The target is the PCI domain of eukaryotic translation initiation factor 3 subunit M from Drosophila erecta. Its site is a mostly helical surface with short loop segments, where hydrophobic side chains sit among charged ones. The binder is a nanobody, numbered sequentially rather than by an antibody scheme.

Target sequence: LSSKVMIELLGTYTADNACVAREDAMKCIVTALADPNTFLLDPLLALKPVRFLEGDLIHDLLSIFVSEKLPAYVQFYEDHREFVNSQGLNHEQNMKKMRLLTFMQLAESSPEMTFETLTKELQINEDEVEPFVIEVLKTKLVRARLDQANHKVHITSTMH

Starting nanobody: EVQLLESGGGEVQPGGSLRLSCAASGSITRIGPMSWYRQAPGKQREWVSTIAVKGFAEYAESVKGRFTISRDNAKNTLYLQMSSLRAEDTAVYYCAREEYGSDGSSSPRVYWGQGTLVTVKP

This is the structural model for those sequences.
């Protein structure tokens, strides 16, 4: 099942059956986290079956993707490596997705960012900034320009 | 292994109140959601309420507004405050705890207590 269909299915649970939907809720979270094309994750946190997972490691991981930045994920992986791997999630793919999500958070809060800020926040080398920004632009979630002379990225628009 | 021990049941008059407790002990490796179920004589066990680790709670329609579930995570204890009790609330009340296994299984392991009897006199 696609992550969109699974999210819609979870939305149909009522109060009296939400507590027995834990298995489906966990599968939905894992599928959404693993999907390289799913970036809008915050609606999952509102679903009753997902709320009953509050306190579980899978819920902590989802919360990191929704509201935290890359360093929080890196720490989570170091603390819970076996858990992440046991869910069938891939650390390198998680890093890629968290870098993108972190960039989107930074872009929403500032119209420009230095390469220094990006290397620090995304944990990449300076020579990796341009290829990374090009990959972000391919998502069409943000419009930006590279200013190589001044070592900056200018955000021209973001998607709602 | 986790062991669950209910207490606080007894006899009350209609409109009365009781507070049930469920103490969890043993090898508690992960804190998870906890639930109350009840089973009236001759009936199937029915869900009453569930509370997540961080306090999100839901209730069966038959008890909403009258029962309040709470937990103390430091003491590993679950509570059910019952008010405005009715004859149909007479049942054995069971504490249940769900945990996922260490093998990465998505199927929860459910631990049950032995129950505490609540009788609401006619």
């Amino acid at each position: 099942l696609s992550s969109k269909v699974m999210i819609e299915l979870l939305g149909t649970y009522t109060a009296d059956n939400a507590c027995v939907a834990r298995e489906d809720a966990m599968k939905c979270i894992v599928t959404a986290l693993a999907d390289p094309n799913t970036f809008l994750l915050d609606p999952l946190l509102a679903l009753k079956p997902v709320r009953f997972l509050e306190g579980d490691l899978i819920h902590d991981l989802l919360s990191i993707f929704v509201s935290e930045k890359l360093p929080a994920y890196v720490q989570f992986y170091e603390d819970h490596r076996e858990f992440v791997n046991s869910q069938g999630l891939n650390h390198e793919q998680n890093m890629k997705k968290m870098r993108l999500l972190t960039f989107m958070q930074l872009a929403e809060s500032s119209p420009e960012m230095t390469f220094e800020t990006l290397t620090k926040e995304l944990q990449i080398n300076e020579d990796e900034v341009e290829p990374f920004v090009i990959e972000v632009l391919k998502t069409k979630l943000v419009r930006a320009r590279l200013d190589q002379a001044n070592h900056k990225v200018h955000i021209t628009s973001t998607m709602h | 292994e986790v062991q669950l021990l209910e207490s606080g049941g007894g006899e009350v008059q209609p409109g009365g109140s009781l507070r049930l407790s469920c103490a969890a002990s043993g090898s508690i490796t992960r804190i998870g959601p906890m639930s109350w179920y009840r089973q009236a004589p001759g009936k199937q066990r029915e869900w009453v309420s569930t509370i997540a680790v961080k306090g999100f709670a839901e209730y069966a329609e038959s008890v909403k507004g009258r029962f309040t579930i709470s937990r103390d995570n430091a003491k590993n204890t679950l509570y059910l405050q019952m008010s405005s009790l009715r004859a149909e609330d007479t049942a054995v009340y069971y504490c249940a705890r769900e945990e996922y296994g260490s093998d990465g299984s998505s199927s929860p392991r459910v631990y049950w207590g032995q129950g505490t009897l609540v009788t609401v006199k006619p």

All structures and binding effects described here are predicted, not measured. Each mutant is made from and compared with the reference, the best design so far.

At the start, the binder's CDR2 loop covers target Phe52, while CDR1 meets target Gly55 and Leu57, and CDR3 reaches target Arg22.

## Position 54

What does Lys54→Arg do in CDR2? The calculation disfavors it. Lys54 rests against target Glu54, whereas the mutant cannot be placed reliably. Both side chains are positive, so charge alone seems insufficient; arginine's broader tip may fit less well.

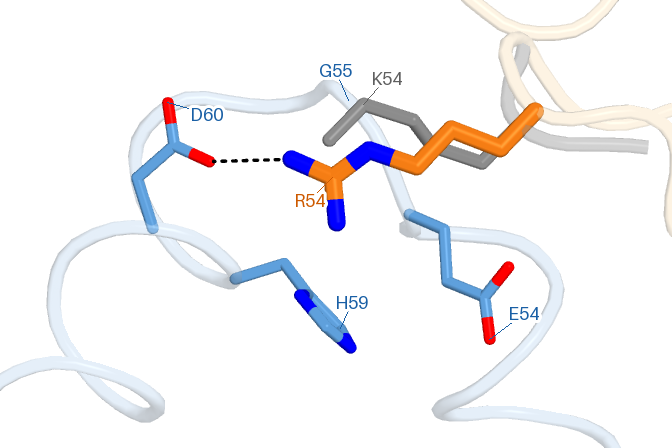
Lys54→Arg near target Glu54 and Gly55, with the old side chain gray, the new one orange and target residues blue. These views use one predicted model apiece and draw its polar contacts as dashes; some don't hold up in repeat predictions, and the text doesn't count them.

## Position 106

Does Ser106→Lys in CDR3 matter? The calculation is essentially indifferent, and the reference stays. Serine only grazes target Glu23, and lysine finds no lasting partner. A nearby opposite charge does not guarantee a salt bridge.

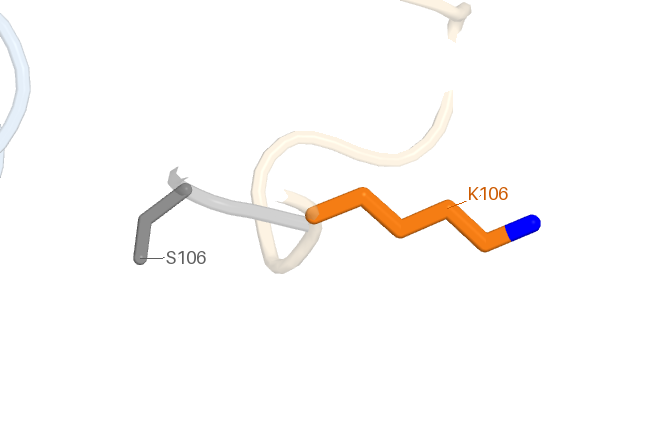
Ser106→Lys, with the old binder laid onto the new pose and no target residue close enough to draw.

## Position 100

How does Tyr100→Leu in CDR3 fare? It comes out about even and is not kept. Tyrosine lies against target Arg22 and hydrogen-bonds to it. Leucine loses the bond but keeps the packing and adds target Met26, which may compensate.

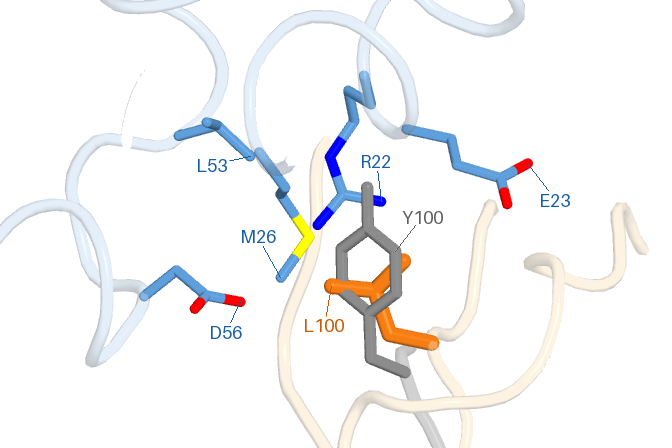
Tyr100→Leu among target Arg22, Met26 and Leu53.

## Positions 52 and 53

What follows from Ala52→Tyr with Val53→Arg in CDR2? The pair is strongly disfavored. Ala52 sits against target Phe52, and Val53 against target Glu54 and Gly55; the mutant has no dependable binding geometry. Larger side chains probably crowd this close approach, though neither replacement can be blamed alone.

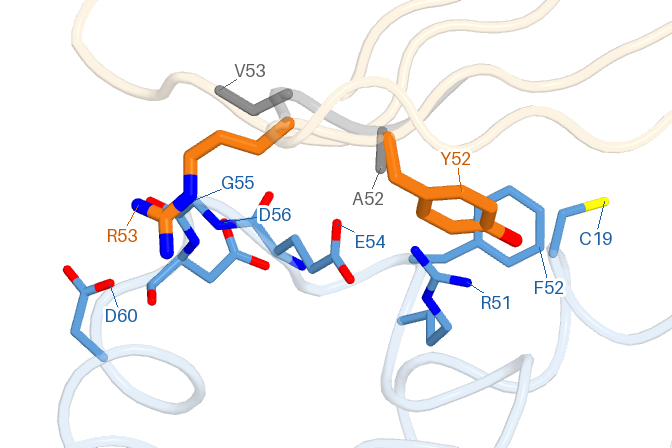
Ala52→Tyr and Val53→Arg, laid onto the reference pose near target Phe52, Glu54 and Gly55.

## Position 58

What about Glu58→Gln in CDR2? This mutant is disfavored by the calculation. Glu58 forms a salt bridge with target Lys48 and also touches target Ala15 and Phe52. With glutamine, the binder's placement becomes uncertain. Since glutamine is similar in size but neutral, the lost charge is the likely cause.

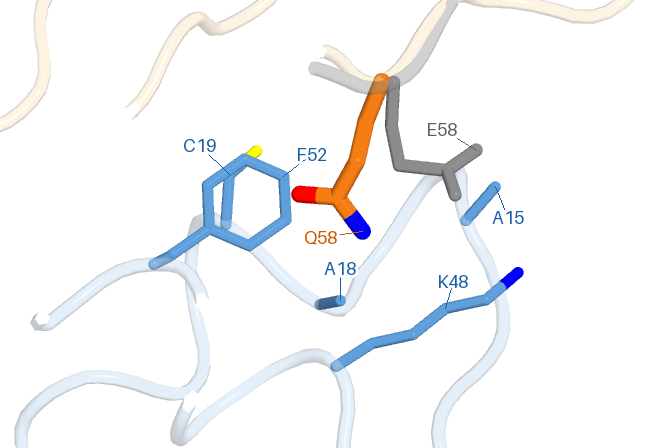
Glu58→Gln, laid onto the reference pose near target Ala15, Lys48 and Phe52.

## Positions 52 and 104

How do Ala52→Arg in CDR2 and Gly104→Lys in CDR3 perform? The calculation disfavors them heavily. In the reference, Ala52 meets target Phe52 and Gly104 skims target Ser86 and Gln87; the mutant yields no trustworthy complex. Crowding at position 52 is again plausible, but losing glycine's flexibility could also contribute.

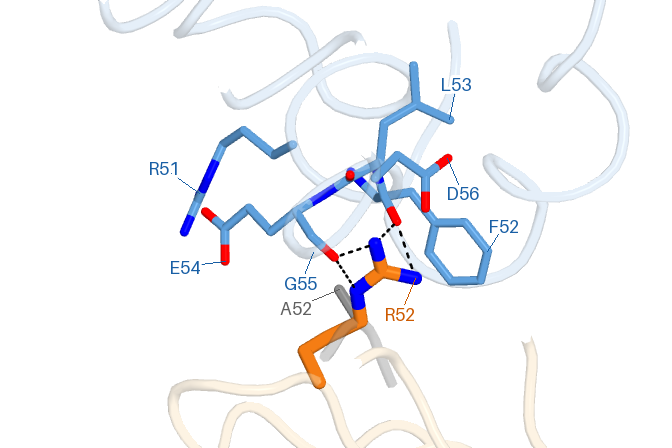
Ala52→Arg beside target Arg51, Phe52 and Glu54.

## Positions 50, 58 and 106

What happens with Thr50→Trp and Glu58→Ser in CDR2, plus Ser106→Arg in CDR3? The mutant is sharply disfavored, and its contacts cannot be assigned with confidence. Tryptophan may be too large where Thr50 meets target Cys19 and Phe52, and serine cannot reproduce the salt bridge to target Lys48. Either could account for the result.

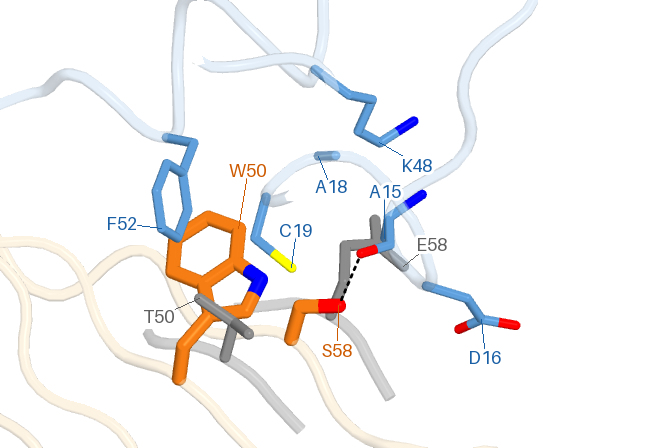
Glu58→Ser and Thr50→Trp near target Cys19, Lys48 and Phe52.

## Positions 51 and 100

What is the effect of Ile51→Leu in CDR2 with Tyr100→Phe in CDR3? The calculation favors this mutant, which becomes the reference. Phe100 gives up the hydrogen bond to target Arg22 but still lies against it, and now also meets target Leu53, Gly55 and Asp56. Position 51 loses a faint touch on target Phe52, and binder Val53 leaves target Gly55. Removing the hydroxyl may let the ring settle closer, although the two replacements are not tested separately.

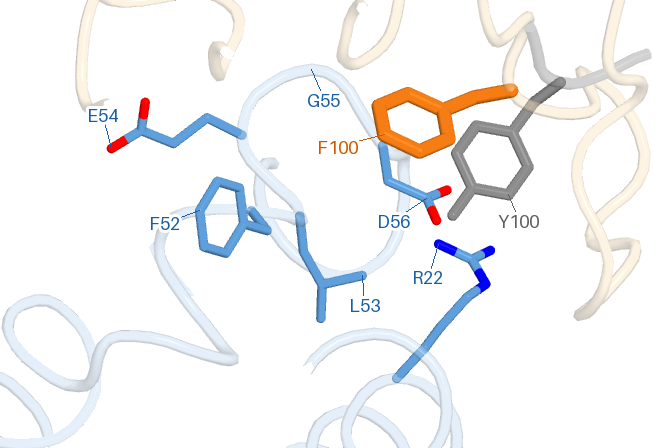
Tyr100→Phe near target Arg22, Leu53, Gly55 and Asp56, with the old binder laid onto the new pose.

## Positions 56, 59 and 106

Where do Phe56→Asp and Tyr59→Trp in CDR2, with Ser106→Phe in CDR3, lead? They are neither favored nor disfavored, so the reference stands. Asp56 keeps contact with target Phe52 and forms a salt bridge with target Arg51, but loses target Lys48. Phe106 trades a backbone hydrogen bond to target Arg22 for packing against target Met26, Lys27 and Val30, while Trp59 has no stable partner. The binder shifts, and gains and losses apparently cancel.

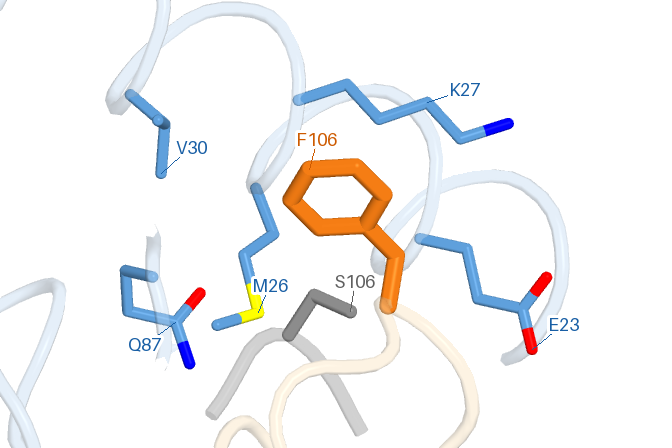
Ser106→Phe near target Met26, Lys27 and Val30, with the old binder laid onto the new pose.

## Positions 56 and 108

How about Phe56→Trp in CDR2 with Pro108→Glu in CDR3? This combination is disfavored by a wide margin. Phe56 lies across target Lys48, Arg51 and Phe52, and Pro108 against target Arg22; the mutant has no well-defined position. The larger ring may not fit, or CDR3 may need proline's rigidity.

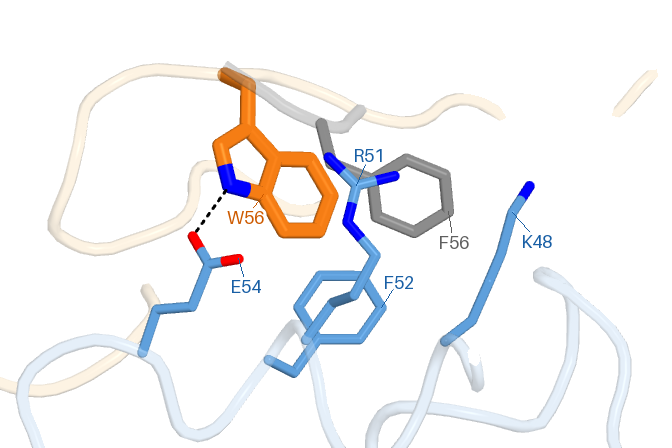
Phe56→Trp beside target Lys48, Arg51 and Phe52.

## Positions 30, 100 and 105

What comes of Arg30→Gln in CDR1, with Phe100→Met and Ser105→Arg in CDR3? The calculation strongly disfavors them and finds no convincing arrangement. Arg30 hydrogen-bonds to the backbone of target Gly55, leans on target Leu57 and forms a salt bridge with target Asp60. Losing its charge may be costly, as may losing the Phe100 ring or placing arginine near target Arg22, which Ser105 brushes.

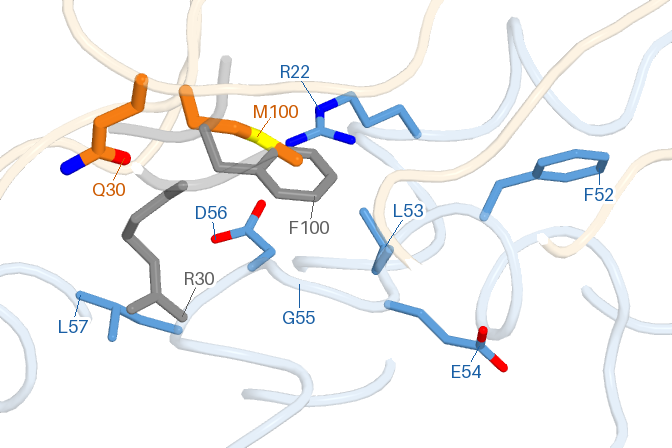
Phe100→Met and Arg30→Gln near target Arg22, Gly55 and Leu57.

## Position 105

Does Ser105→Ile in CDR3 make a difference? It is favored by the calculation and carried forward. Where serine scarcely reaches target Arg22, isoleucine packs against target Phe83 and Ser86. Its branched hydrocarbon probably helps by covering nonpolar surface, extending the interface to another helix.

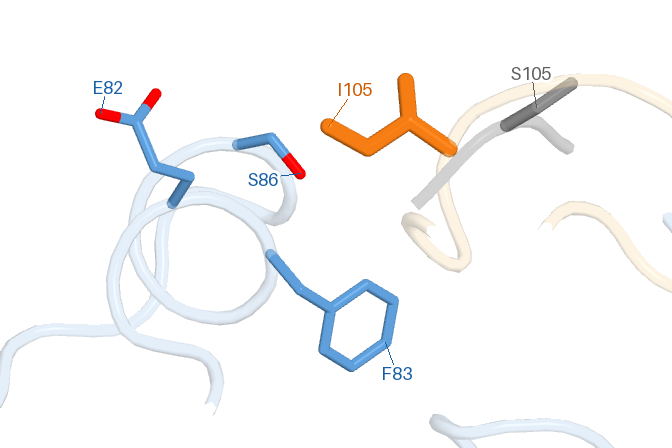
Ser105→Ile beside target Glu82, Phe83 and Ser86.

## Positions 100 and 105

How do Phe100→Leu and Ile105→Leu in CDR3 compare with the reference? They are disfavored. Leu100 keeps target Gly55 and Asp56 but loses Leu53, and Leu105 meets target Glu82 instead of Phe83 and Ser86. Elsewhere, binder Arg30 loses target Leu57 and Asp60, and binder Pro33 loses target Phe52, though binder Thr50 gains target Cys19. Shape seems to matter as well as hydrophobicity.

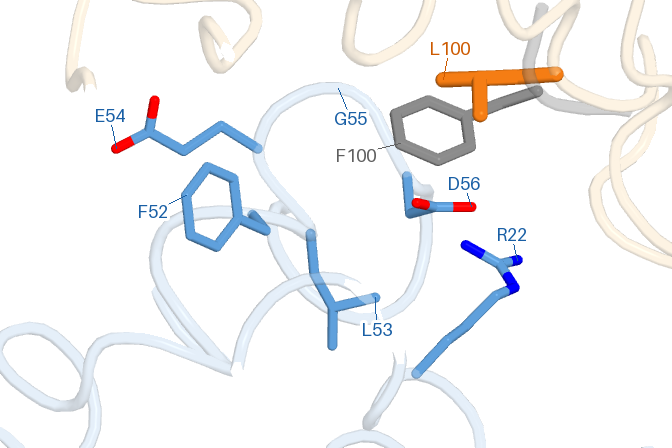
Phe100→Leu near target Leu53, Gly55 and Asp56.

## Positions 30, 53 and 104

What do Arg30→Ile, Val53→Lys and Gly104→Gln, one in each CDR, do together? The mutant is heavily disfavored and cannot be positioned with confidence. Isoleucine cannot replace Arg30's salt bridge to target Asp60. Lysine might in principle pair with target Glu54, but it and glutamine add bulk where small residues approach the target. Their separate effects remain unknown.

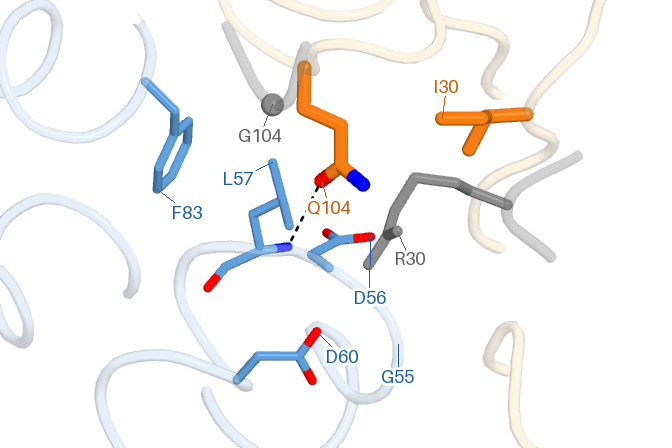
Gly104→Gln and Arg30→Ile near target Leu57, Asp60 and Phe83.

## Position 109

What does Arg109→Gln in CDR3 change? The calculation shows no real preference, and arginine stays. Neither side chain holds a contact with the target, so this charge appears unimportant to predicted binding.

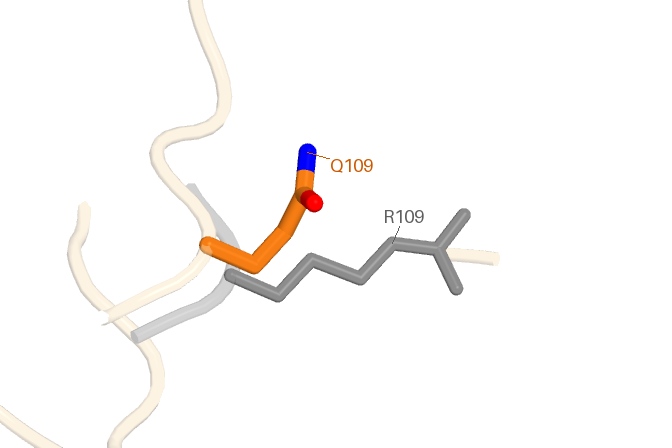
Arg109→Gln, with no target residue close enough to draw.

## Positions 50, 52 and 59

How does CDR2 respond to Thr50→Phe, Ala52→Asn and Tyr59→Glu? The calculation strongly disfavors the set. Phe50 still meets target Phe52, and Glu59 remains marginal. Asn52 leaves target Phe52 and hydrogen-bonds to target Glu54 and the backbone of target Arg51. Binder Trp47 gains target Phe52, but binder Pro33 loses it, Val53 loses target Glu54, and Arg30 loses its salt bridge. The new hydrogen bonds apparently do not repay this disruption.

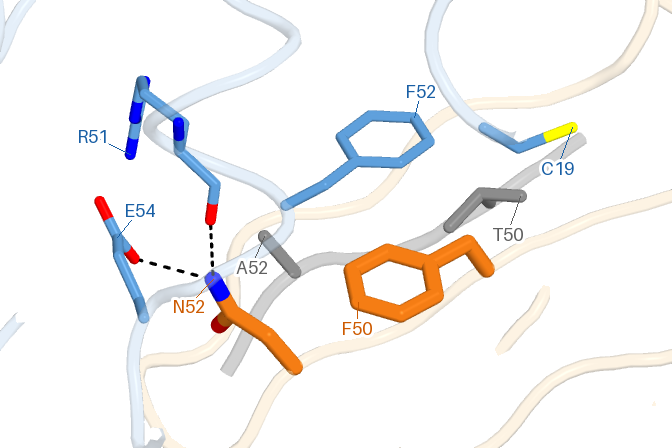
Ala52→Asn and Thr50→Phe near target Arg51, Phe52 and Glu54.

## Positions 28, 51 and 107

What results from Ile28→Thr in CDR1, Leu51→Ile in CDR2 and Ser107→Glu in CDR3? The mutant is favored and becomes the reference. The restored Ile51 only grazes target Phe52, and positions 28 and 107 have no persistent target contact before or after. The contacts do not explain this gain.

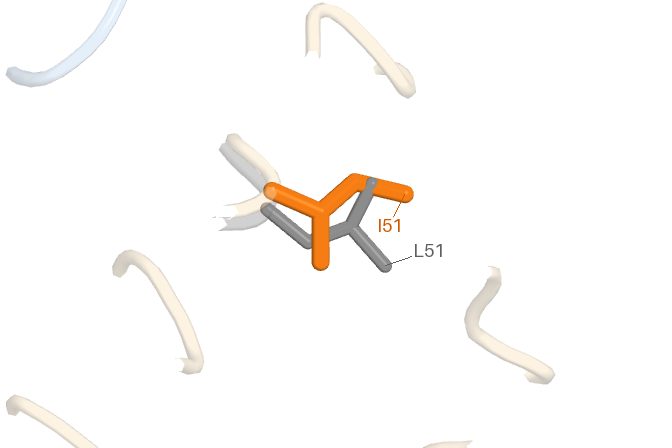
Leu51→Ile, with no target residue close enough to draw.

## What the target wants

The best design carries Ile28→Thr, Tyr100→Phe, Ser105→Ile and Ser107→Glu. The calculation strongly favors it over the start and models its interface with confidence.

Final nanobody: EVQLLESGGGEVQPGGSLRLSCAASGSTTRIGPMSWYRQAPGKQREWVSTIAVKGFAEYAESVKGRFTISRDNAKNTLYLQMSSLRAEDTAVYYCAREEFGSDGISEPRVYWGQGTLVTVKP

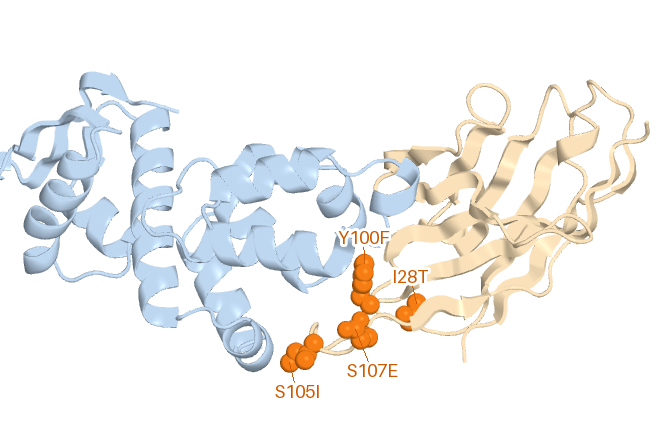
The final complex, with the target pale blue, the binder pale orange and side chains that differ from the start as orange spheres.

The predictions favor a binder that surrounds target Phe52 with compact residues, Pro33, Thr50 and Ala52, alongside Phe56. Nearby, binder Val53 and Lys54 meet target Glu54, and framework Trp47 covers target Ala15 and Asp16. Two salt bridges flank this core: binder Glu58 with target Lys48, and binder Arg30 with target Asp60. Only the first is tested by a single replacement.

In CDR3, the predictions favor phenylalanine at 100, between target Arg22 and Leu53, and isoleucine at 105, against target Phe83 and Ser86, with Pro108 retained against target Arg22. Binder positions 106 and 109 appear tolerant.

The calculation argues against neutralizing binder Glu58 or exchanging Lys54 for arginine. Mutants that enlarge binder positions 50, 52 or 53, or remove Arg30, are all strongly disfavored, although each combines several replacements. Overall, the predictions favor preserving the close CDR2 fit and its flanking charges while adding well-shaped hydrophobic contact through CDR3.